A nanobody against a DUF3231 family protein from Mesobacillus

The starting design is a nanobody set against a largely helical surface of a DUF3231 family protein from Mesobacillus. All structures and binding changes here come from a model's predictions, not from measurement.

Target sequence: MDMENNHVHIKLTTAEIATLWRTYIQNTAVRCFYKYFLQYLQDEEIKSIIKETVVLVETVIGKVETIFEKENFPIPKGFSDKDIDLSAPALYTDLFALSFLYRGGQVIIPQYANTLSRVTRIDIYNFYGVFKQ

Starting nanobody: EVQLVESGGGLVQAGGSLRLSCAASGSIASSDSLRWYRQAPGKQRELVASINWLDLTEYVDSVKGRFTISRDNAENTLYLQMNSLKPEDTAVYYCWDLDSDNDGKRYWGQGTQVTVSS

In silico complex, binder last:
């Protein structure tokens, strides 16, 4: 084990692993929906909001991947473009796509804040703590 | 199934520059994330830089402003431009590819040595 800070490496707890897995699965799934919405949405303001959210989603996914690689933990398969037909005709209105994003945030942000009571490693705490604001 | 081959490493004096290349045997256009890692002797392998399918980049703090990750999807090649090199940048550099659309596996290159002399 590499001792970058000259201390014993503290392994992820079961709770920390479970939370990171959930985060990865959730974000890869919503990415599929947002990619689909972006293929057909007409309202440019709504498209801009979804694009900004995709940036955040991708940042979260990438950080979880980095944590799992550092810990030599398998990266979950997650959801990918193989799980959705991006050429499907529009099934949802532009306003529904916006509501989907807003409702998702209402669920996910409290989940991340609640996770802080279960983590012991400072790097995992800081990762989820970004979303308290 | 994807093969990654790094090149461009070598010996360089502090303050110099190197450009690393990582040639992929398959298309990198569908890759979720492409990364450079490095491993110095006696240390854990660490992330250096990443670029995703949106061309969003991330860097470890110690290389920000000095290193630039980029890719060329037509040439199936990932790059790392390294400027203002320091002795602490001495390491084996590895490219890394995660392609969840094909087989969902991550791939490592064999590595290229970068040595920065003072």
């Amino acid at each position: 084990m590499d001792m970058e800070n000259n201390h014993v490496h503290i392994k992820l707890t079961t709770a920390e692993i479970a939370t990171l897995w959930r985060t990865y699965i959730q974000n890869t799934a919503v990415r599929c929906f947002y990619k689909y919405f972006l293929q057909y949405l007409q309202d440019e303001e709504i498209k801009s909001i979804i694009k900004e959210t995709v940036v955040l989603v991708e940042t979260v996914i990438g950080k979880v991947e980095t944590i799992f690689e550092k810990e030599n933990f398998p990266i979950p398969k997650g959801f990918s473009d193989k799980d959705i037909d991006l050429s499907a005709p529009a099934l949802y209105t532009d306003l529904f796509a916006l509501s989907f994003l807003y409702r998702g945030g209402q669920v996910i942000i409290p989940q991340y804040a609640n996770t802080l009571s279960r983590v012991t490693r400072i790097d995992i705490y800081n990762f989820y703590g970004v979303f308290k604001q | 199934e994807v093969q990654l081959v790094e090149s461009g490493g070598g010996l360089v004096q502090a303050g110099g520059s190197l450009r690393l290349s990582c040639a992929a045997s398959g298309s990198i256009a569908s890759s979720d994330s492409l990364r450079w890692y490095r491993q110095a002797p006696g240390k854990q392998r660490e992330l250096v830089a990443s670029i995703n399918w949106l061309d969003l980049t991330e860097y470890v703090d110690s290389v920000k402003g000095r290193f630039t990750i980029s890719r060329d999807n037509a040439e199936n090649t990932l790059y790392l431009q390294m400027n203002s090199l320091k002795p602490e940048d001495t390491a084996v550099y590895y490219c890394w590819d995660l392609d969840s659309d094909n087989d969902g596996k991550r791939y490592w290159g064999q590595g290229t040595q970068v040595t920065v002399s003072s």

Residues are numbered sequentially along each chain, not by an antibody scheme. In the nanobody's CDR1 loop, D32 pairs with target R31, while R35 reaches target G62, E65 and T66. In CDR2, W53, L54 and L56 cover a patch formed by target K35, V54, V55 and E58. In CDR3, W96 and R106 converge on target E69, and D101 and N102 meet target D81 and K82. Framework Q44 hydrogen-bonds to the backbone of target K70. Each mutant is made from, and compared with, the best design so far, called the parent.

1. R106F replaces the CDR3 arginine that lies against target E69 and forms a salt bridge with it. The predicted interaction between the target and this mutant suffers. The model finds no reliable placement for the binder, so new contacts cannot be read. Phenylalanine offers bulk without charge, and the lost pairing with the glutamate is a likely cause.

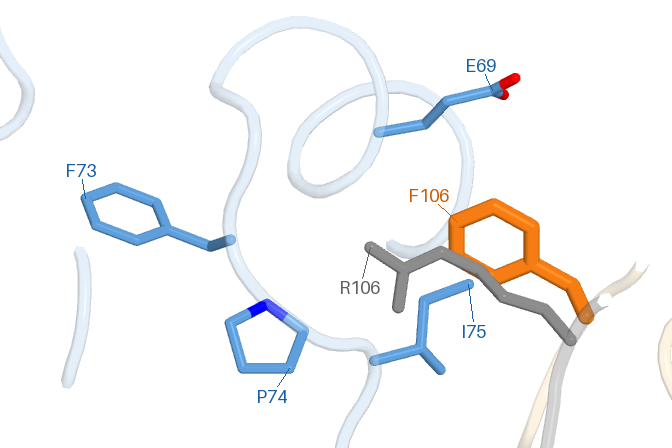
R106F near target E69, F73, P74 and I75, with the old side chain in gray, the new one in orange and target residues in blue. In every panel, a dashed line is a polar contact in that particular model; the text counts only contacts that most of the models share.

2. R35K changes a CDR1 arginine that rests against target E65, pairs with its charge, and hydrogen-bonds to target T66 and the backbone of G62. For this mutant, the modelled association is disfavored relative to the parent. Its position on the target is uncertain. Lysine keeps the charge, but its single amine probably cannot span the partners reached by arginine's broad guanidinium group.

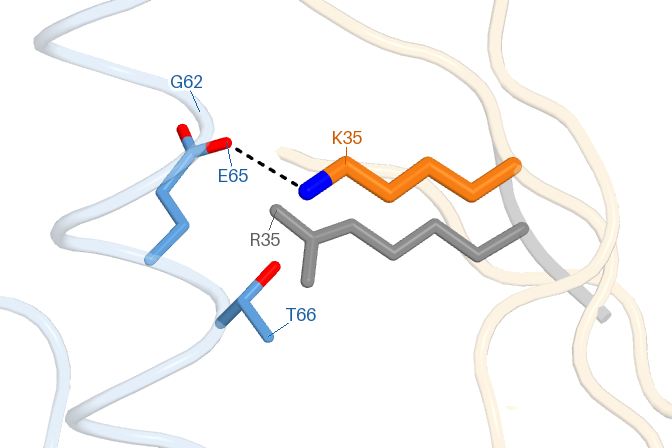
R35K beside target G62, E65 and T66.

3. D101G removes a CDR3 aspartate that hydrogen-bonds to the backbone of target D81 and, through its own backbone, to target K82, while pressing close to D81's negative charge. Set against the parent, the mutant is predicted to bind tighter. Glycine makes no lasting contact, but binder N102 now leans on target K82, and binder D32 comes near target E58 and E65. Relief of repulsion with D81, or a more flexible loop, may outweigh the lost hydrogen bonds. D101G is carried forward.

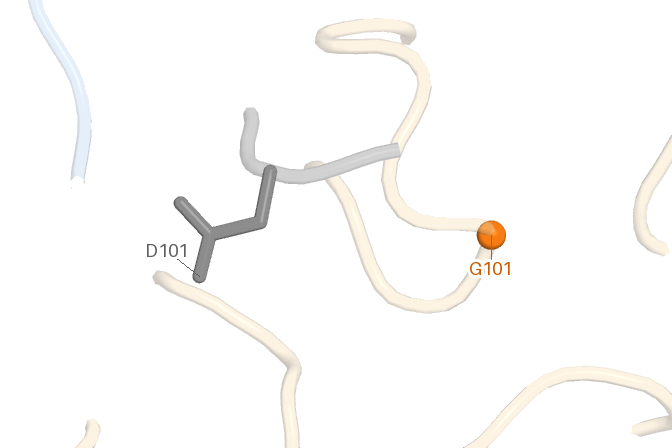
D101G, with the old binder laid onto the new pose and no target residue close enough to be drawn.

4. N102D puts a negative charge on the CDR3 residue that leans on target K82. It yields a binder expected to grip the target about as firmly as the parent. The aspartate makes a backbone hydrogen bond to K82, but no salt bridge appears, which may be why the opposite charge brings no advantage. The parent stays.

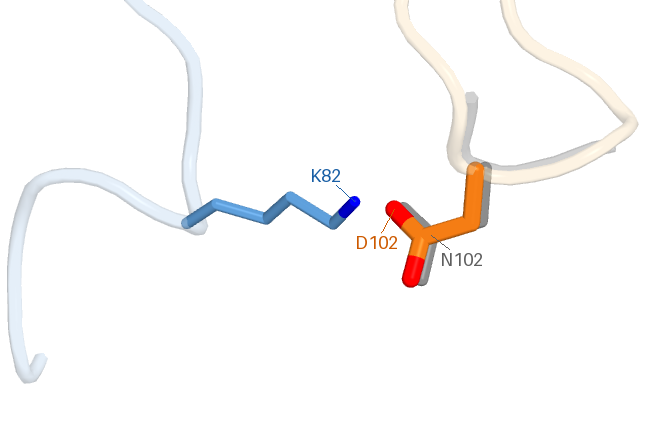
N102D beside target K82.

5. N102S shortens the same asparagine next to target K82. The computed result is weaker binding. Serine still touches K82 and adds a backbone hydrogen bond to it, while binder D32 gains a salt bridge with target K35 and moves clear of target E58 and E65. These changes look helpful, so the contacts do not explain the decline.

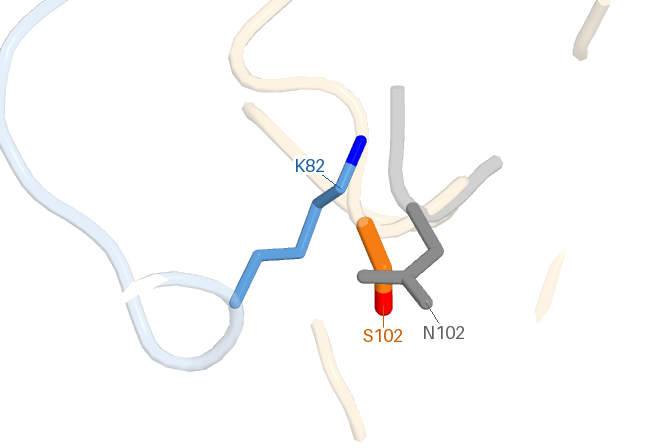
N102S beside target K82.

6. W96Y exchanges the CDR3 tryptophan that hydrogen-bonds to target E69 and lies against both E69 and I75. The predicted interaction suffers greatly. No dependable bound arrangement emerges. Tyrosine is also aromatic and can donate a hydrogen bond, but its ring is smaller and its donor sits elsewhere, so the site seems to depend on the indole's particular geometry.

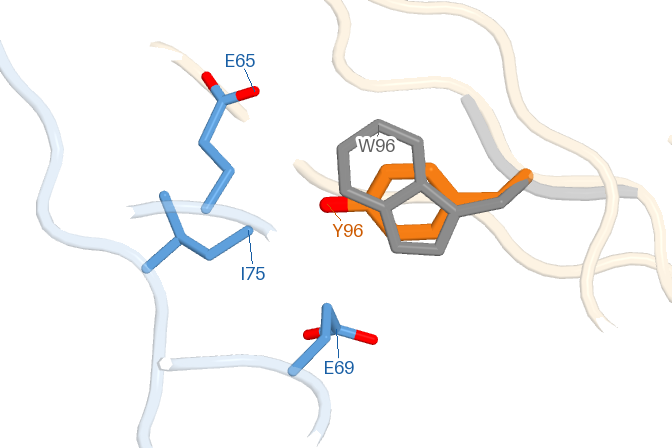
W96Y near target E65, E69 and I75, with the mutant laid onto the earlier design's pose.

7. R106L puts an aliphatic side chain in place of the arginine paired with target E69. The modelled association is less favorable than the parent's. Leucine only grazes target E69 and I75. Elsewhere, binder D32 engages target R31 more closely, pairs with K35 and leaves E58 and E65, while binder N102 loses its contact with target K82. As with phenylalanine, a nonpolar group appears unable to make up for the salt bridge.

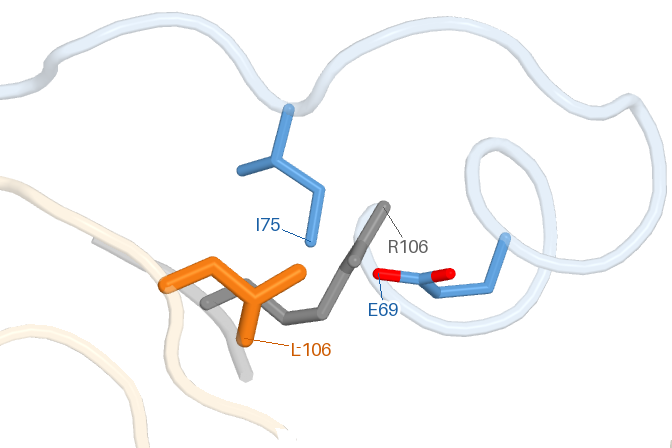
R106L beside target E69 and I75.

8. S33T adds a methyl group to a CDR1 serine that just brushes target E65. Compared with the parent, the mutant is predicted to bind far more weakly. The model cannot settle on a complex. So light a contact does not account for the loss, though branching next to the backbone could crowd the loop or alter its shape.

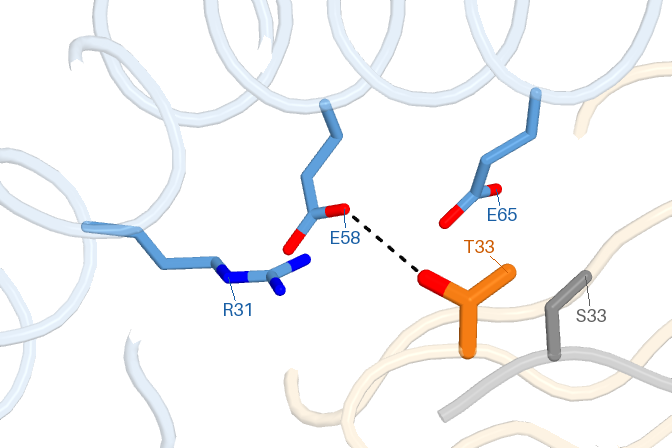
S33T near target R31, E58 and E65.

9. L54N makes a CDR2 leucine polar; in the parent, it has only glancing contact with target V54 and E58. The resulting binder is expected to grip much less firmly. Its placement is unresolved. An amide is a poor partner for valine, and the leucine may support this nonpolar patch, or the loop itself, more than its sparse contacts suggest.

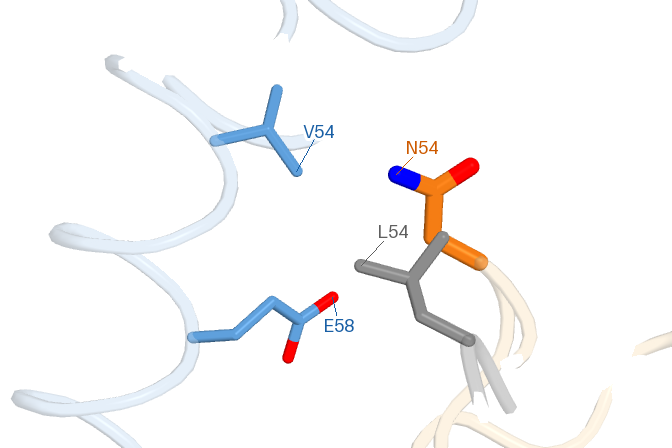
L54N near target V54 and E58.

10. W53I replaces the CDR2 tryptophan that lies against target K35 and E58 and hydrogen-bonds to E58. Computed binding is much weaker. No trustworthy pose is found. Isoleucine is hydrophobic too, but it lacks both a flat face to lay along these long side chains and a donor for the glutamate, and either loss could matter.

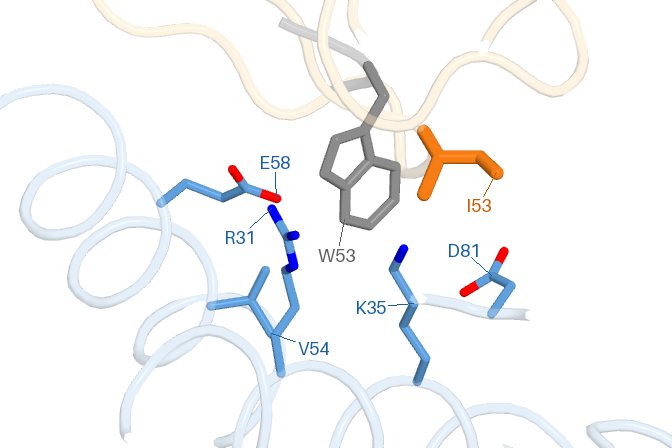
W53I among target R31, K35, V54, E58 and D81.

11. S33R puts a long, positive side chain where serine brushes target E65. The predicted interaction benefits. Arginine forms salt bridges with target E58 and E65, hydrogen-bonds to the E58 backbone and lies along E65, although it also approaches the positive target R31. Binder D32 is no longer near the two glutamates, and binder R106 gains contact with target I75, while binder W96 loses its hydrogen bond to target E69. Matching the acidic patch is the likely gain. Arginine is unbranched near the backbone, so threonine's difficulty was probably one of shape rather than size. S33R joins D101G in the parent.

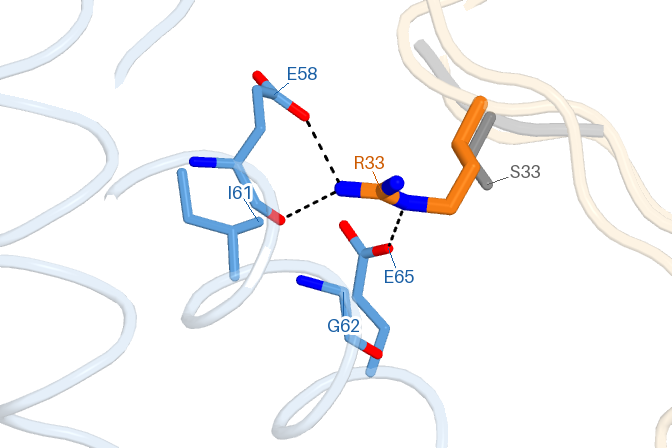
S33R beside target E58, I61, G62 and E65.

12. D32Q neutralizes and lengthens the CDR1 aspartate that forms a salt bridge with target R31. For this mutant, the modelled association is strongly disfavored relative to the parent. Where it would sit is unclear. Glutamine can hydrogen-bond but cannot balance R31's charge, which may matter all the more with binder R33 now close by.

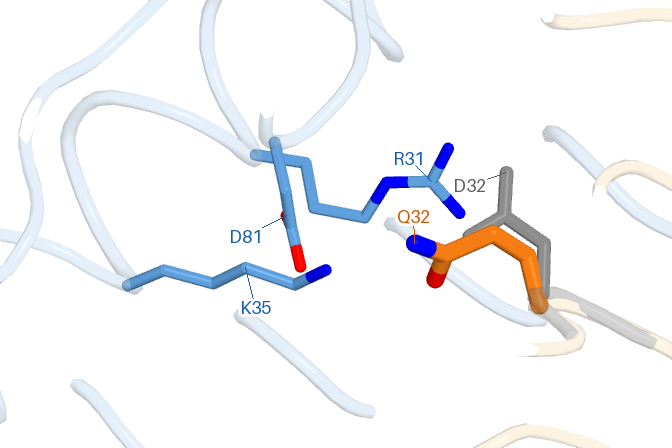
D32Q near target R31, K35 and D81, with the mutant laid onto the earlier design's pose.

13. L98I moves the branch point of a CDR3 leucine in light contact with target Y24 and E65. Against the parent, the mutant is predicted to bind tighter. Isoleucine keeps those faint contacts and also brushes target I75. Binder D32 settles against target R31 and pairs with K35, though it nears D81; binder R35 loses its salt bridge with target E65, and binder W96 its contact with target I75. A subtle reseating may be responsible, but these mixed changes give no clear explanation. L98I is carried forward.

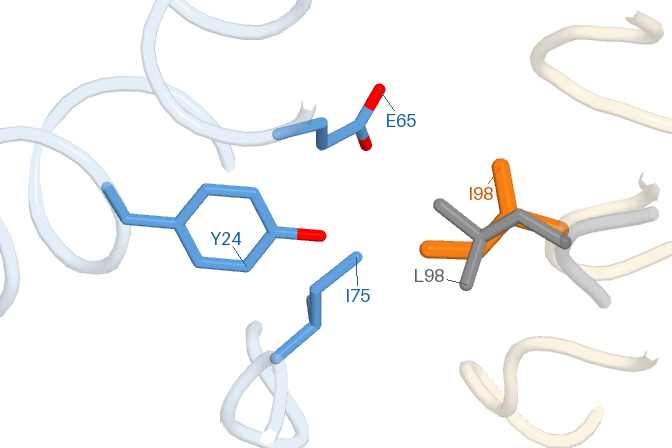
L98I near target Y24, E65 and I75.

14. G104I adds a branched side chain to a CDR3 glycine that skims target K77 and S80. It yields a binder expected to hold the target far less firmly than the parent does. The model offers no convincing complex. There may be no room for isoleucine beside this target loop, or CDR3 may need a backbone bend that glycine makes easily.

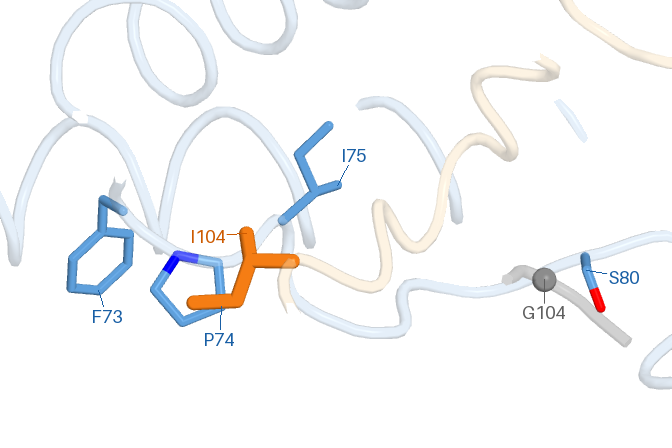
G104I near target F73, P74, I75 and S80, with the mutant laid onto the earlier design's pose.

15. D99P replaces a CDR3 aspartate that sits near the like charge of target D81. The calculation gives weaker binding. Proline has no persistent target contact. Binder S100 gains hydrogen bonds to target D81 and binder R35 regains its salt bridge with target E65, but binder L54 loses contact with target V55. Proline's constraint on the backbone may cost more than removing the repulsion saves.

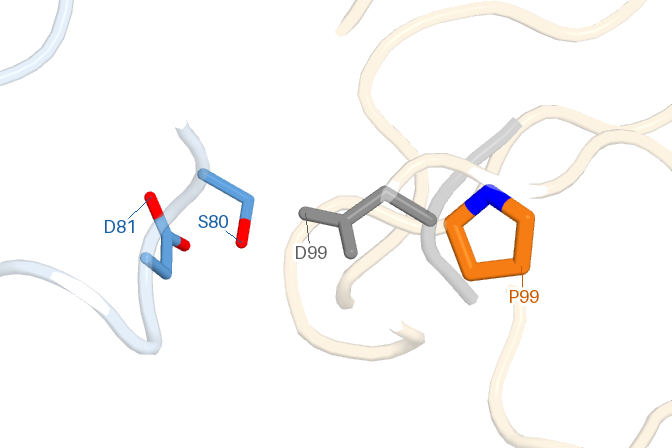
D99P near target S80 and D81.

16. L56S trims the CDR2 leucine that rests against target V55 to a small polar residue. The predicted interaction is essentially unaffected. Serine makes no consistent contact with the target, which suggests that the leucine's contact is peripheral and contributes little. The parent keeps L56.

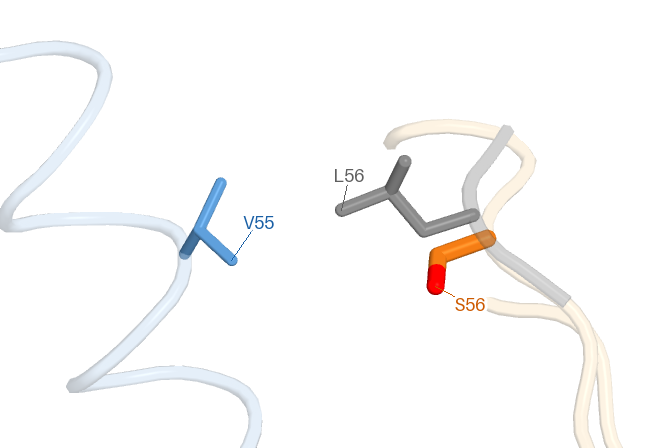
L56S near target V55.

17. N102V places a nonpolar residue where the CDR3 asparagine now only skims target D81 and K82. The modelled association is on par with the parent's. Valine retains a faint contact with K82. The amide therefore seems dispensable, although the earlier result with serine shows that not every replacement is neutral. The parent keeps N102.

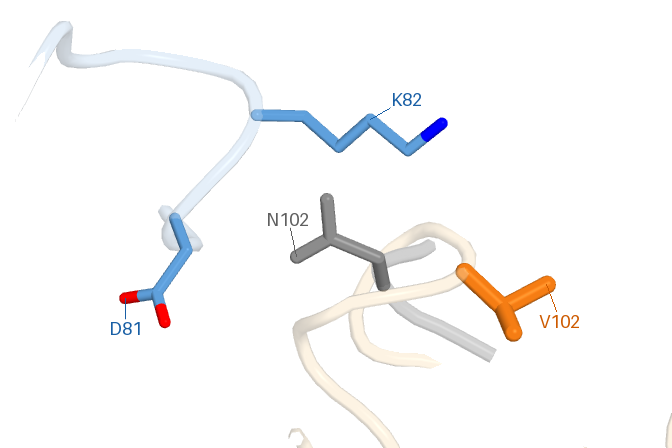
N102V near target D81 and K82.

The best design overall is the mutant from paragraph 13, which carries S33R, L98I and D101G. It is predicted to bind far better than the starting design, with moderate confidence in the modelled interface.

Final nanobody: EVQLVESGGGLVQAGGSLRLSCAASGSIASSDRLRWYRQAPGKQRELVASINWLDLTEYVDSVKGRFTISRDNAENTLYLQMNSLKPEDTAVYYCWDIDSGNDGKRYWGQGTQVTVSS

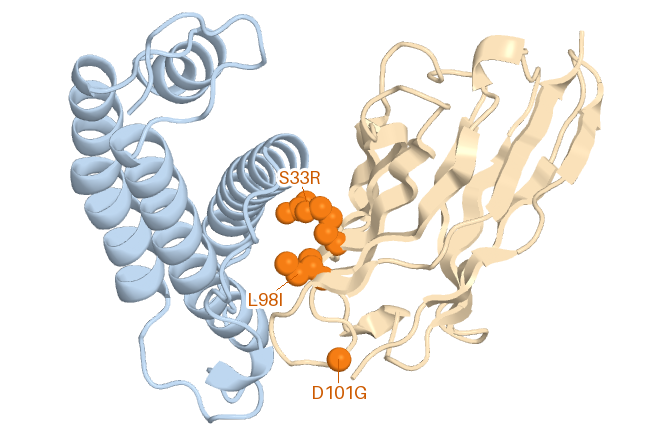
The whole final complex, with the target in pale blue, the binder in pale orange and the side chains that differ from the start as orange spheres.

Against this target, the predictions favor a binder that answers each charged patch with a side chain of suitable shape. They favor arginine at binder position 33 for target E58 and E65, at 35 for hydrogen bonds to target G62 and T66, and at 106 for target E69, along with aspartate at 32 for target R31 and K35. Tryptophans at binder positions 53 and 96 supply broad surfaces and hydrogen bonds to target E58 and E69, respectively. Leucine is favored at binder position 54 near target V54 and V55, isoleucine at 98, and glycine at 101 and 104, whereas position 56 tolerates serine and 102 tolerates aspartate or valine.

The predictions argue against neutralizing the binder's D32 or R106, and against assuming that lysine can stand in for R35 or smaller residues for the tryptophans. They also disfavor threonine at 33, asparagine at 54, proline at 99, serine at 102, isoleucine at 104, and an aspartate at 101 pressed against target D81.